User: The target is archaeal ribonuclease P protein component 1.

Target sequence: MTWVNIIGKEARIIESSNPNMVGIQGRIIDETKKTLIIMGRKKLVIPKDTVNLMIDGRIFYGRELLGRPVERISRGDRR

Starting nanobody, numbered sequentially along the chain: DVQLVESGGGLVQPGGSLRLSCAASESIASIPVLAWYRQGPGEQRELVAVIFDSGSKAYADSVKGRFTISRDNAKNMVYLLMSNLRPEDTAVYYCNRPLRSPWGQGTQVTVSS

Backbone model:
């Protein structure tokens, strides 16, 4: 989906390669090509390809968020 | 470990509705994430709907607006209400905790005109 719709949004981790991350909640404050920066209780730097997460009631596979925001194309409307 | 048993599948016509049930062998109150998955013929299992212990819900884009996940902690049940069903919703549906095994037998949903 468009990256402009994820910065500033609340996210919650559904699945992670690190089981301790499952259920962790925070606001997405930034992203890089390969990572999400999430502010919960503390700042977390999360590799995109290690998680699936909820953002605004939608399921996102982290590997589908790889790349810079302007380079991403989301199939299906996520309005 | 917690066992989850799916039921409620069946054959429906396009546009129809079904409610799937998932019965847990133990309390689900402390489980932070519960989910429904599905696997269509020749496809990989995909995440369909998620419910958190807070009551927050998330859906795959393909089902948002048509499916509703819910949980009843008192009855140790998770539900998936499916409305306006389409042939592409045909799959075996599974209830599980993300990244947990084993998978149950699932419940078959077939949408055919």
């Amino acid at each position: 989906m468009t990256w402009v719709n994820i910065i500033g949004k609340e996210a919650r981790i559904i699945e992670s390669s690190n089981p301790n991350m499952v259920g962790i909640q925070g606001r997405i404050i930034d992203e890089t090509k390969k990572t999400l920066i999430i502010m919960g209780r503390k700042k977390l730097v999360i590799p995109k390809d290690t998680v699936n997460l909820m953002i605004d009631g939608r399921i996102f596979y982290g590997r589908e968020l790889l790349g810079r925001p302007v380079e991403r194309i989301s199939r299906g409307d996520r309005r | 470990d917690v066992q989850l048993v799916e039921s409620g599948g069946g054959l429906v016509q396009p546009g129809g509705s079904l409610r799937l049930s998932c019965a847990a062998s133990e309390s689900i109150a402390s489980i932070p994430v519960l989910a429904w998955y599905r696997q269509g013929p020749g496809e990989q299992r995909e995440l369909v709907a998620v419910i958190f212990d807070s009551g927050s819900k998330a859906y795959a884009d393909s089902v948002k607006g048509r499916f509703t996940i819910s949980r009843d902690n008192a009855k140790n049940m998770v539900y998936l209400l499916m409305s306006n069903l389409r042939p592409e919703d045909t799959a075996v549906y599974y209830c599980n905790r993300p990244l947990r095994s084993p998978w149950g037998q699932g419940t078959q949903v077939t949408v055919s005109s």

Model: All structures and binding outcomes here come from computation, with none measured by experiment.

User: What does Pro98→Leu do in the binder's CDR3?

Model: The variant is predicted to bind more weakly. Neither it nor the starting design has a reliable pose, so contacts cannot explain the difference. The start remains the baseline.

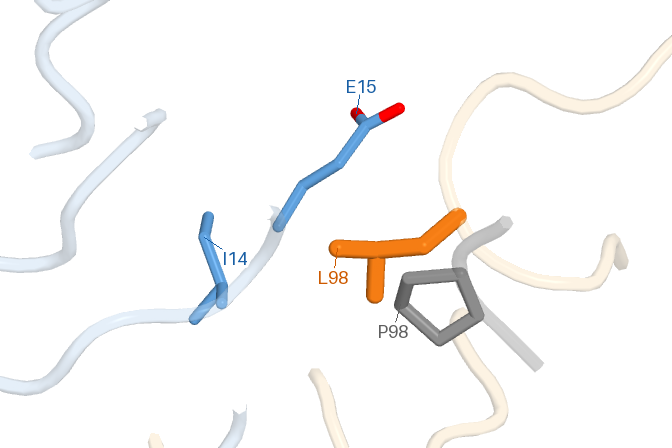
Pro98→Leu near target Ile14 and Glu15, with the old side chain gray, the new one orange and target residues blue. Dashes in these pictures mark polar contacts in a single prediction; the description keeps to bonds found in a majority of the models.

User: And Ser54→Asp, in CDR2?

Model: Predicted binding is much tighter. The complex now has a well-defined pose, in which the new aspartate forms a salt bridge with target Arg12. Pairing opposite charges plausibly anchors the loop as neutral serine could not. Asp54 enters the baseline.

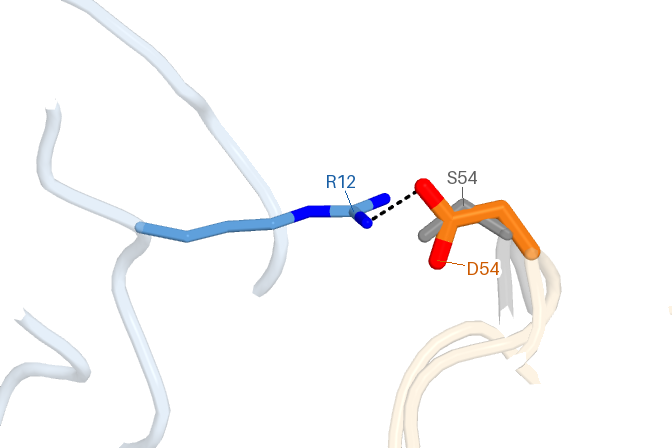
Ser54→Asp beside target Arg12.

User: What about Ala58→Ile, also in CDR2?

Model: This design is predicted to bind far more weakly. The alanine rests against target Met54, Gly57 and Arg58, whereas isoleucine leaves no dependable pose. It may be too large for that spot.

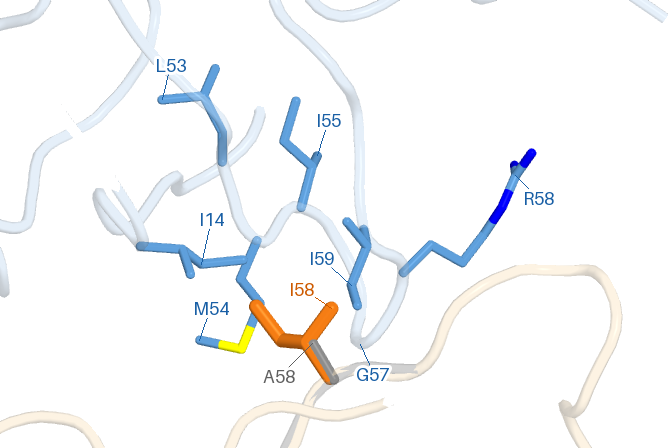
Ala58→Ile laid onto the earlier design's pose, near target Met54, Gly57, Arg58 and Ile59.

User: How does Val33→Asp fare in CDR1?

Model: It is predicted to bind more weakly. Valine packs against target Val22, while aspartate only grazes Val22 and Ile14. Binder Leu47, Val50 and Phe52 also lose contact with target Glu15, Ile59 and Ile13, respectively. A charge probably suits these nonpolar neighbours poorly.

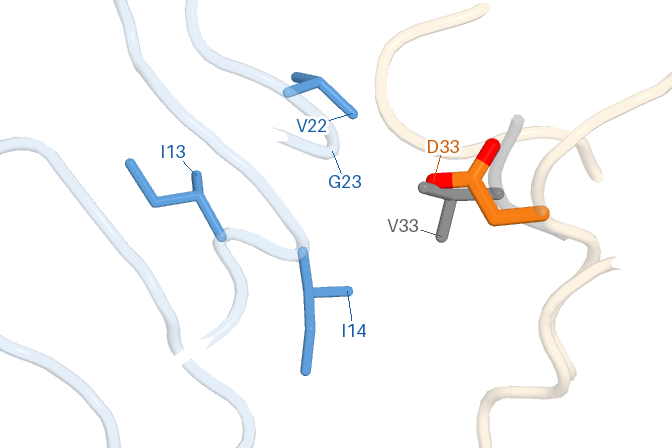
Val33→Asp with target Ile13, Ile14, Val22 and Gly23.

User: What happens with Val50→Leu in CDR2?

Model: The model has it binding much more weakly. Valine sits against target Ile14 and Ile59, and with leucine the pose becomes uncertain. Both are hydrophobic, so size or shape is the likely problem.

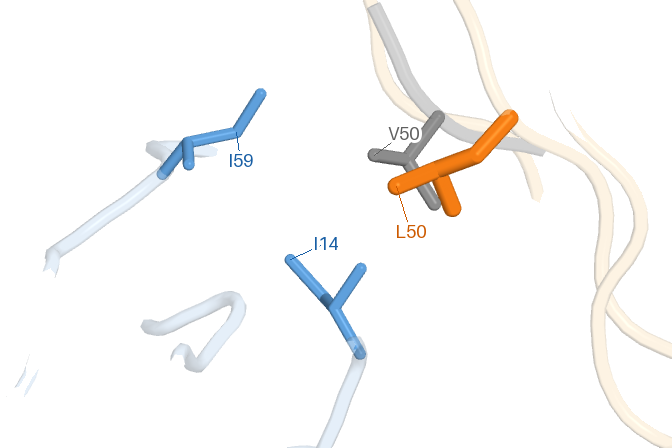
Val50→Leu near target Ile14 and Ile59.

User: And Pro98→Leu, now that the binder carries Asp54?

Model: Much weaker binding is predicted. In this baseline the proline lies against target Ile14 and Glu15, but the leucine variant has no trustworthy pose. The compact ring may both fit this surface and hold CDR3 in shape.

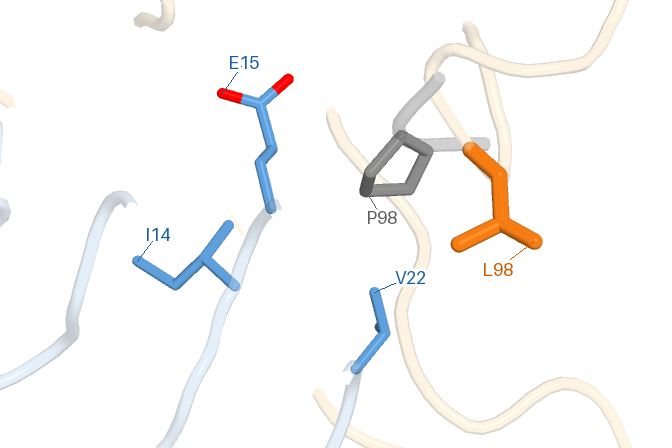
Pro98→Leu with target Ile14, Glu15 and Val22.

User: What does Val50→Ile give?

Model: It is expected to bind far more weakly. Valine's fit against target Ile14 and Ile59 again gives way to an unreliable pose. Isoleucine keeps valine's branching and adds just one carbon, which suggests there is little spare room.

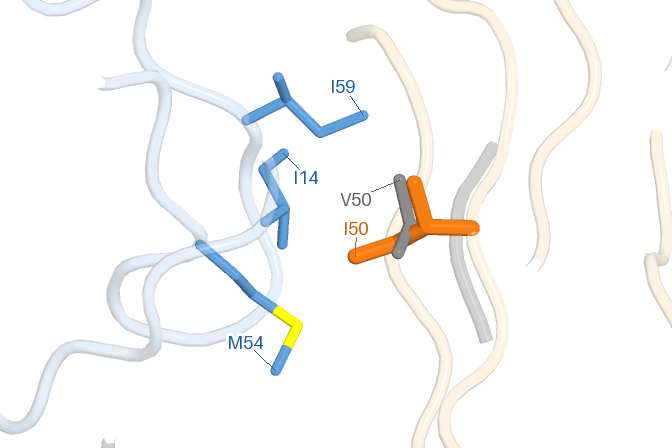
Val50→Ile among target Ile14, Met54 and Ile59.

User: How about Leu99→Asn in CDR3?

Model: This variant is predicted to bind more tightly. Leucine simply leans on target Ser16, whereas asparagine hydrogen-bonds to that residue's backbone. An amide seems a better partner for an available backbone group than a hydrocarbon is. Asn99 is carried forward.

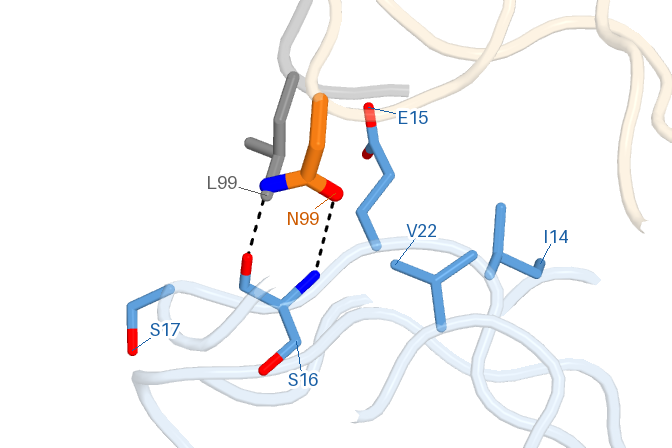
Leu99→Asn near target Glu15, Ser16 and Ser17.

User: What if the binder goes back to serine with Asp54→Ser?

Model: Predicted binding becomes much weaker. The salt bridge to target Arg12 shrinks to a glancing contact. Binder Leu47 loses its packing on target Glu15 and its backbone hydrogen bond to Tyr61, and binder Val50 leaves target Ile59. New packing between binder Ser56 and target Met54 does not compensate. The charge pair appears to steady the wider interface.

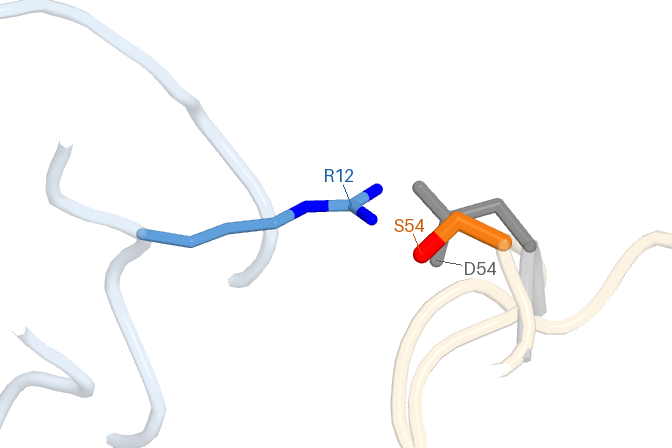
Asp54→Ser beside target Arg12.

User: And Asp53→Pro, next door in CDR2?

Model: It is predicted to bind more weakly. Binder Asp53 also forms a salt bridge with target Arg12, while proline makes no lasting contact, and binder Val50 parts from target Ile59. The lost charge could matter, as could proline's constraint on the backbone.

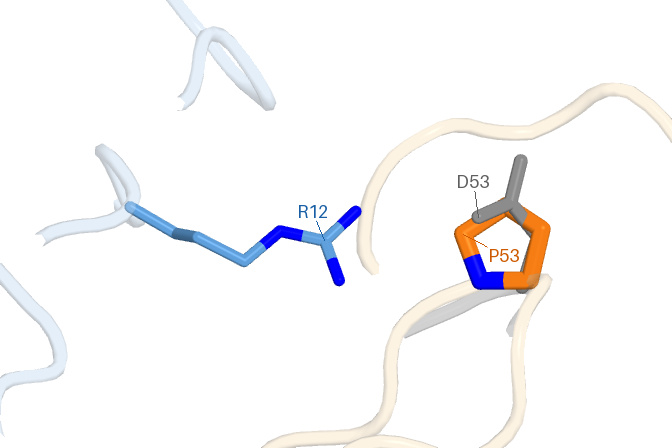
Asp53→Pro near target Arg12.

User: What does Ala58→Tyr do?

Model: The prediction is for much weaker binding. Alanine tucks against target Met54 and Gly57, and no reliable pose remains with tyrosine. Its ring probably needs more room than the site offers.

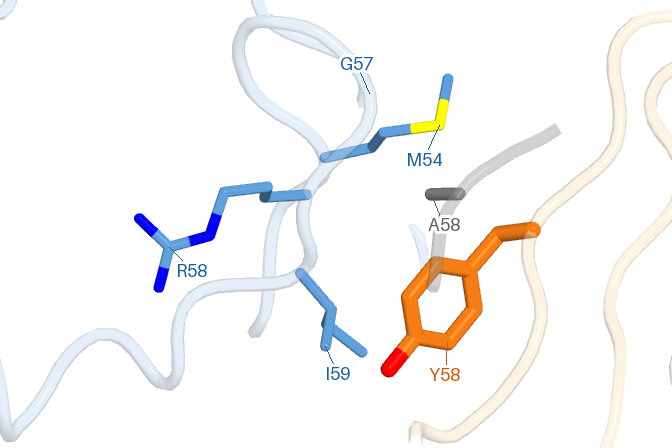
Ala58→Tyr with target Met54, Gly57, Arg58 and Ile59.

User: And Ala58→His?

Model: This too is predicted to bind far more weakly. Alanine's packing against target Met54 and Gly57 is replaced by an uncertain pose. Isoleucine, tyrosine and histidine differ in chemistry, so bulk looks like the common cause.

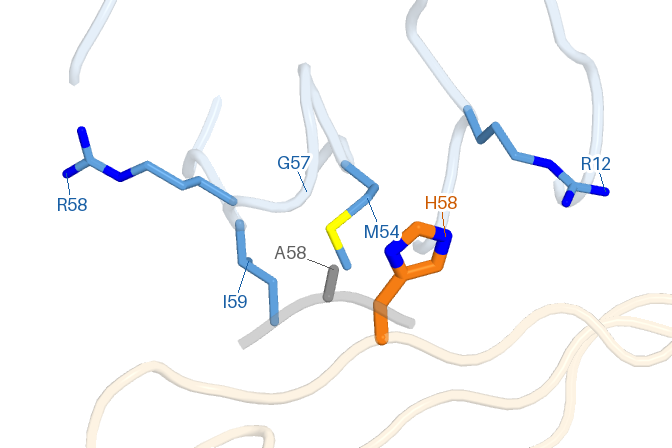
Ala58→His near target Met54, Gly57, Arg58 and Ile59.

User: What about Ala58→Val?

Model: Predicted binding is about the same. Valine keeps the contact with target Met54 and trades Gly57 for Arg58 and Ile59, while binder Asn99 gains packing against target Glu15 and Ser16. However, binder Leu47 loses its contacts with target Glu15 and Tyr61, and binder Val50 loses target Ile59. Valine seems just small enough to fit with some rearrangement. The baseline keeps alanine.

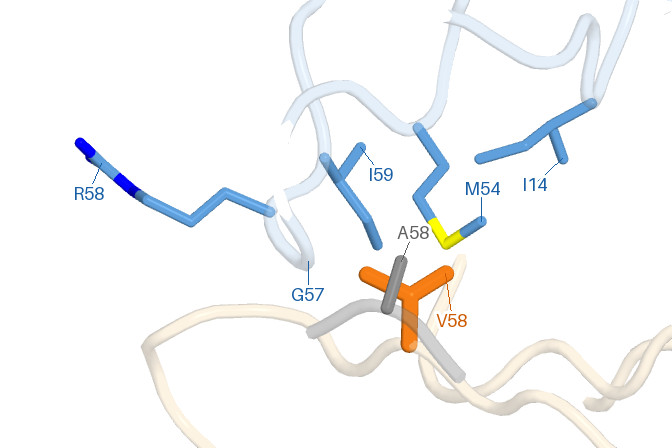
Ala58→Val with target Met54, Gly57, Arg58 and Ile59.

User: How does Pro98→Arg turn out?

Model: It is predicted to bind more weakly. Arginine packs against target Val22 in place of Ile14 and Glu15, forming no salt bridge with the glutamate. Binder Asn99 loses its hydrogen bond to target Ser16, and binder Leu47 loses target Glu15. Binder Phe52 now reaches target Gly23 and binder Ser56 hydrogen-bonds to target Arg12, but that is not enough. As with leucine, proline's compact shape may be what is missing.

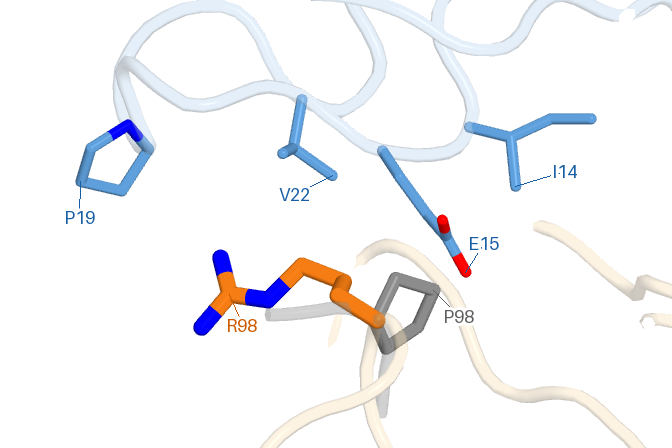
Pro98→Arg among target Ile14, Glu15, Pro19 and Val22.

User: And Asn99→Ala?

Model: The modelled design binds more weakly. The hydrogen bond to the backbone of target Ser16 disappears, and alanine only brushes Glu15. Binder Leu47 also loses target Glu15, though binder Phe52 gains target Gly23. Since asparagine outperforms both a larger and a smaller nonpolar residue, its hydrogen bond is the likely advantage.

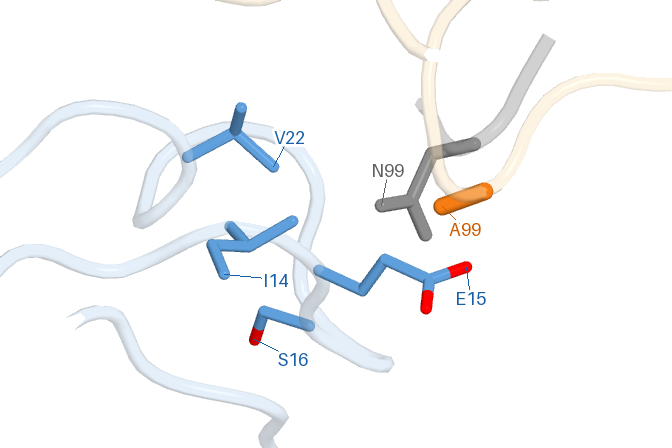
Asn99→Ala near target Glu15 and Ser16.

User: What does Pro32→Leu do in CDR1?

Model: It is predicted to bind more tightly. Proline has no stable contact with the target, and leucine only skims Arg12, Val22 and Gly23. Meanwhile binder Val33 loses target Val22, binder Val50 loses target Ile59, and binder Asp53 loses its salt bridge to target Arg12. These contacts do not explain the gain, though a change in loop shape might. Leu32 joins the baseline.

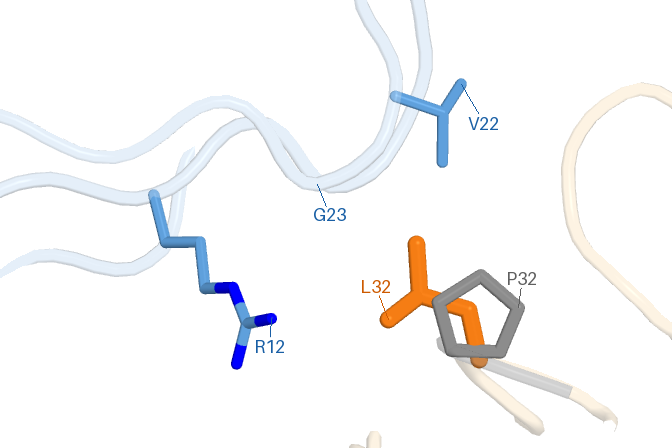
Pro32→Leu with target Arg12, Val22 and Gly23.

User: How about Phe52→Trp in CDR2?

Model: Predicted binding is essentially unchanged. Phenylalanine packs against target Arg12, Ile14 and Met54, and tryptophan keeps these while reaching Ile13 and Gly23. There seems to be room for either ring, but the extra contact brings no clear benefit. Phe52 stays.

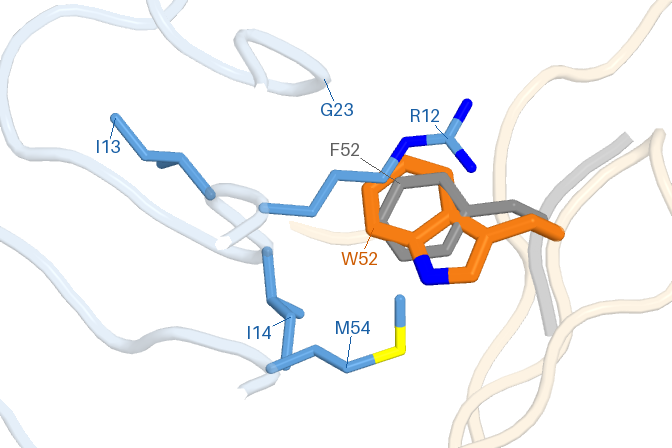
Phe52→Trp among target Arg12, Ile13, Ile14, Gly23 and Met54.

User: And Ser101→Thr in CDR3?

Model: It is predicted to bind about as tightly as the baseline. Neither residue makes steady contact with the target, so the added methyl group probably has little to act on. Serine is retained.

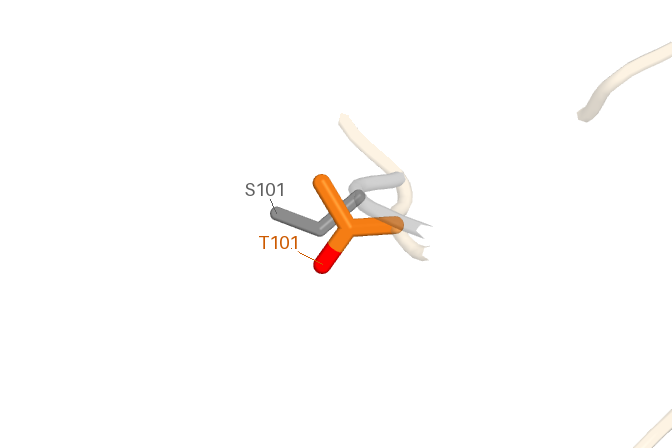
Ser101→Thr, with no target residue close enough to be drawn.

User: Which design is best overall, and what does this target want from a binder?

Model: The best design combines Pro32→Leu, Ser54→Asp and Leu99→Asn. It has a confidently modelled interface and is predicted to bind much more tightly than the start.

Final sequence: DVQLVESGGGLVQPGGSLRLSCAASESIASILVLAWYRQGPGEQRELVAVIFDDGSKAYADSVKGRFTISRDNAKNMVYLLMSNLRPEDTAVYYCNRPNRSPWGQGTQVTVSS

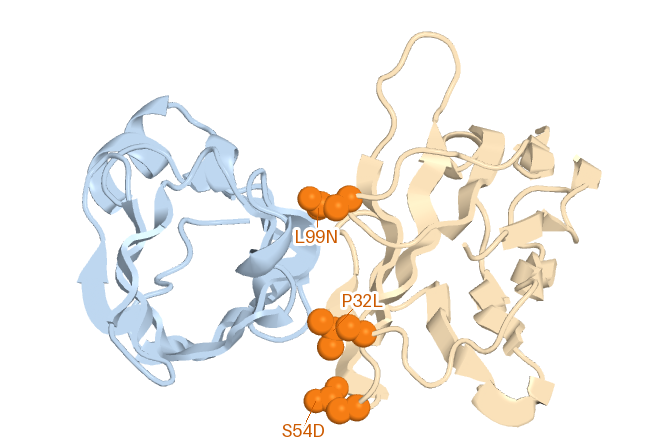
The whole final complex, with the target pale blue, the binder pale orange and side chains that differ from the start as orange spheres.

The predictions favor a close-fitting nonpolar centre with polar anchors around it. The best-supported anchor is an aspartate at binder position 54, paired with target Arg12. An asparagine at binder position 99 adds a hydrogen bond to the backbone of target Ser16. In the centre, binder Leu47, Val50, Phe52 and Pro98 gather around target Ile14, while binder Ala58 fits against target Met54, Gly57 and Arg58.

Other contacts come from positions that no edit tests. Binder Tyr37 hydrogen-bonds to target Glu15, and the backbone of binder Leu47 bonds to target Tyr61. Binder Tyr59 pairs backbone to backbone with target Gly57 and Ile59. Binder Asp61 forms a salt bridge with target Arg58, and binder Lys64 hydrogen-bonds to the backbone of target Asp56.

On the binder, the predictions favor valine at 50, proline at 98, alanine or valine at 58, and phenylalanine or tryptophan at 52. Leucine is preferred to proline at 32, for unclear reasons. They disfavor larger side chains at 50 and 98, anything bigger than valine at 58, aspartate at 33, proline at 53, and losing the charge at 54 or the amide at 99.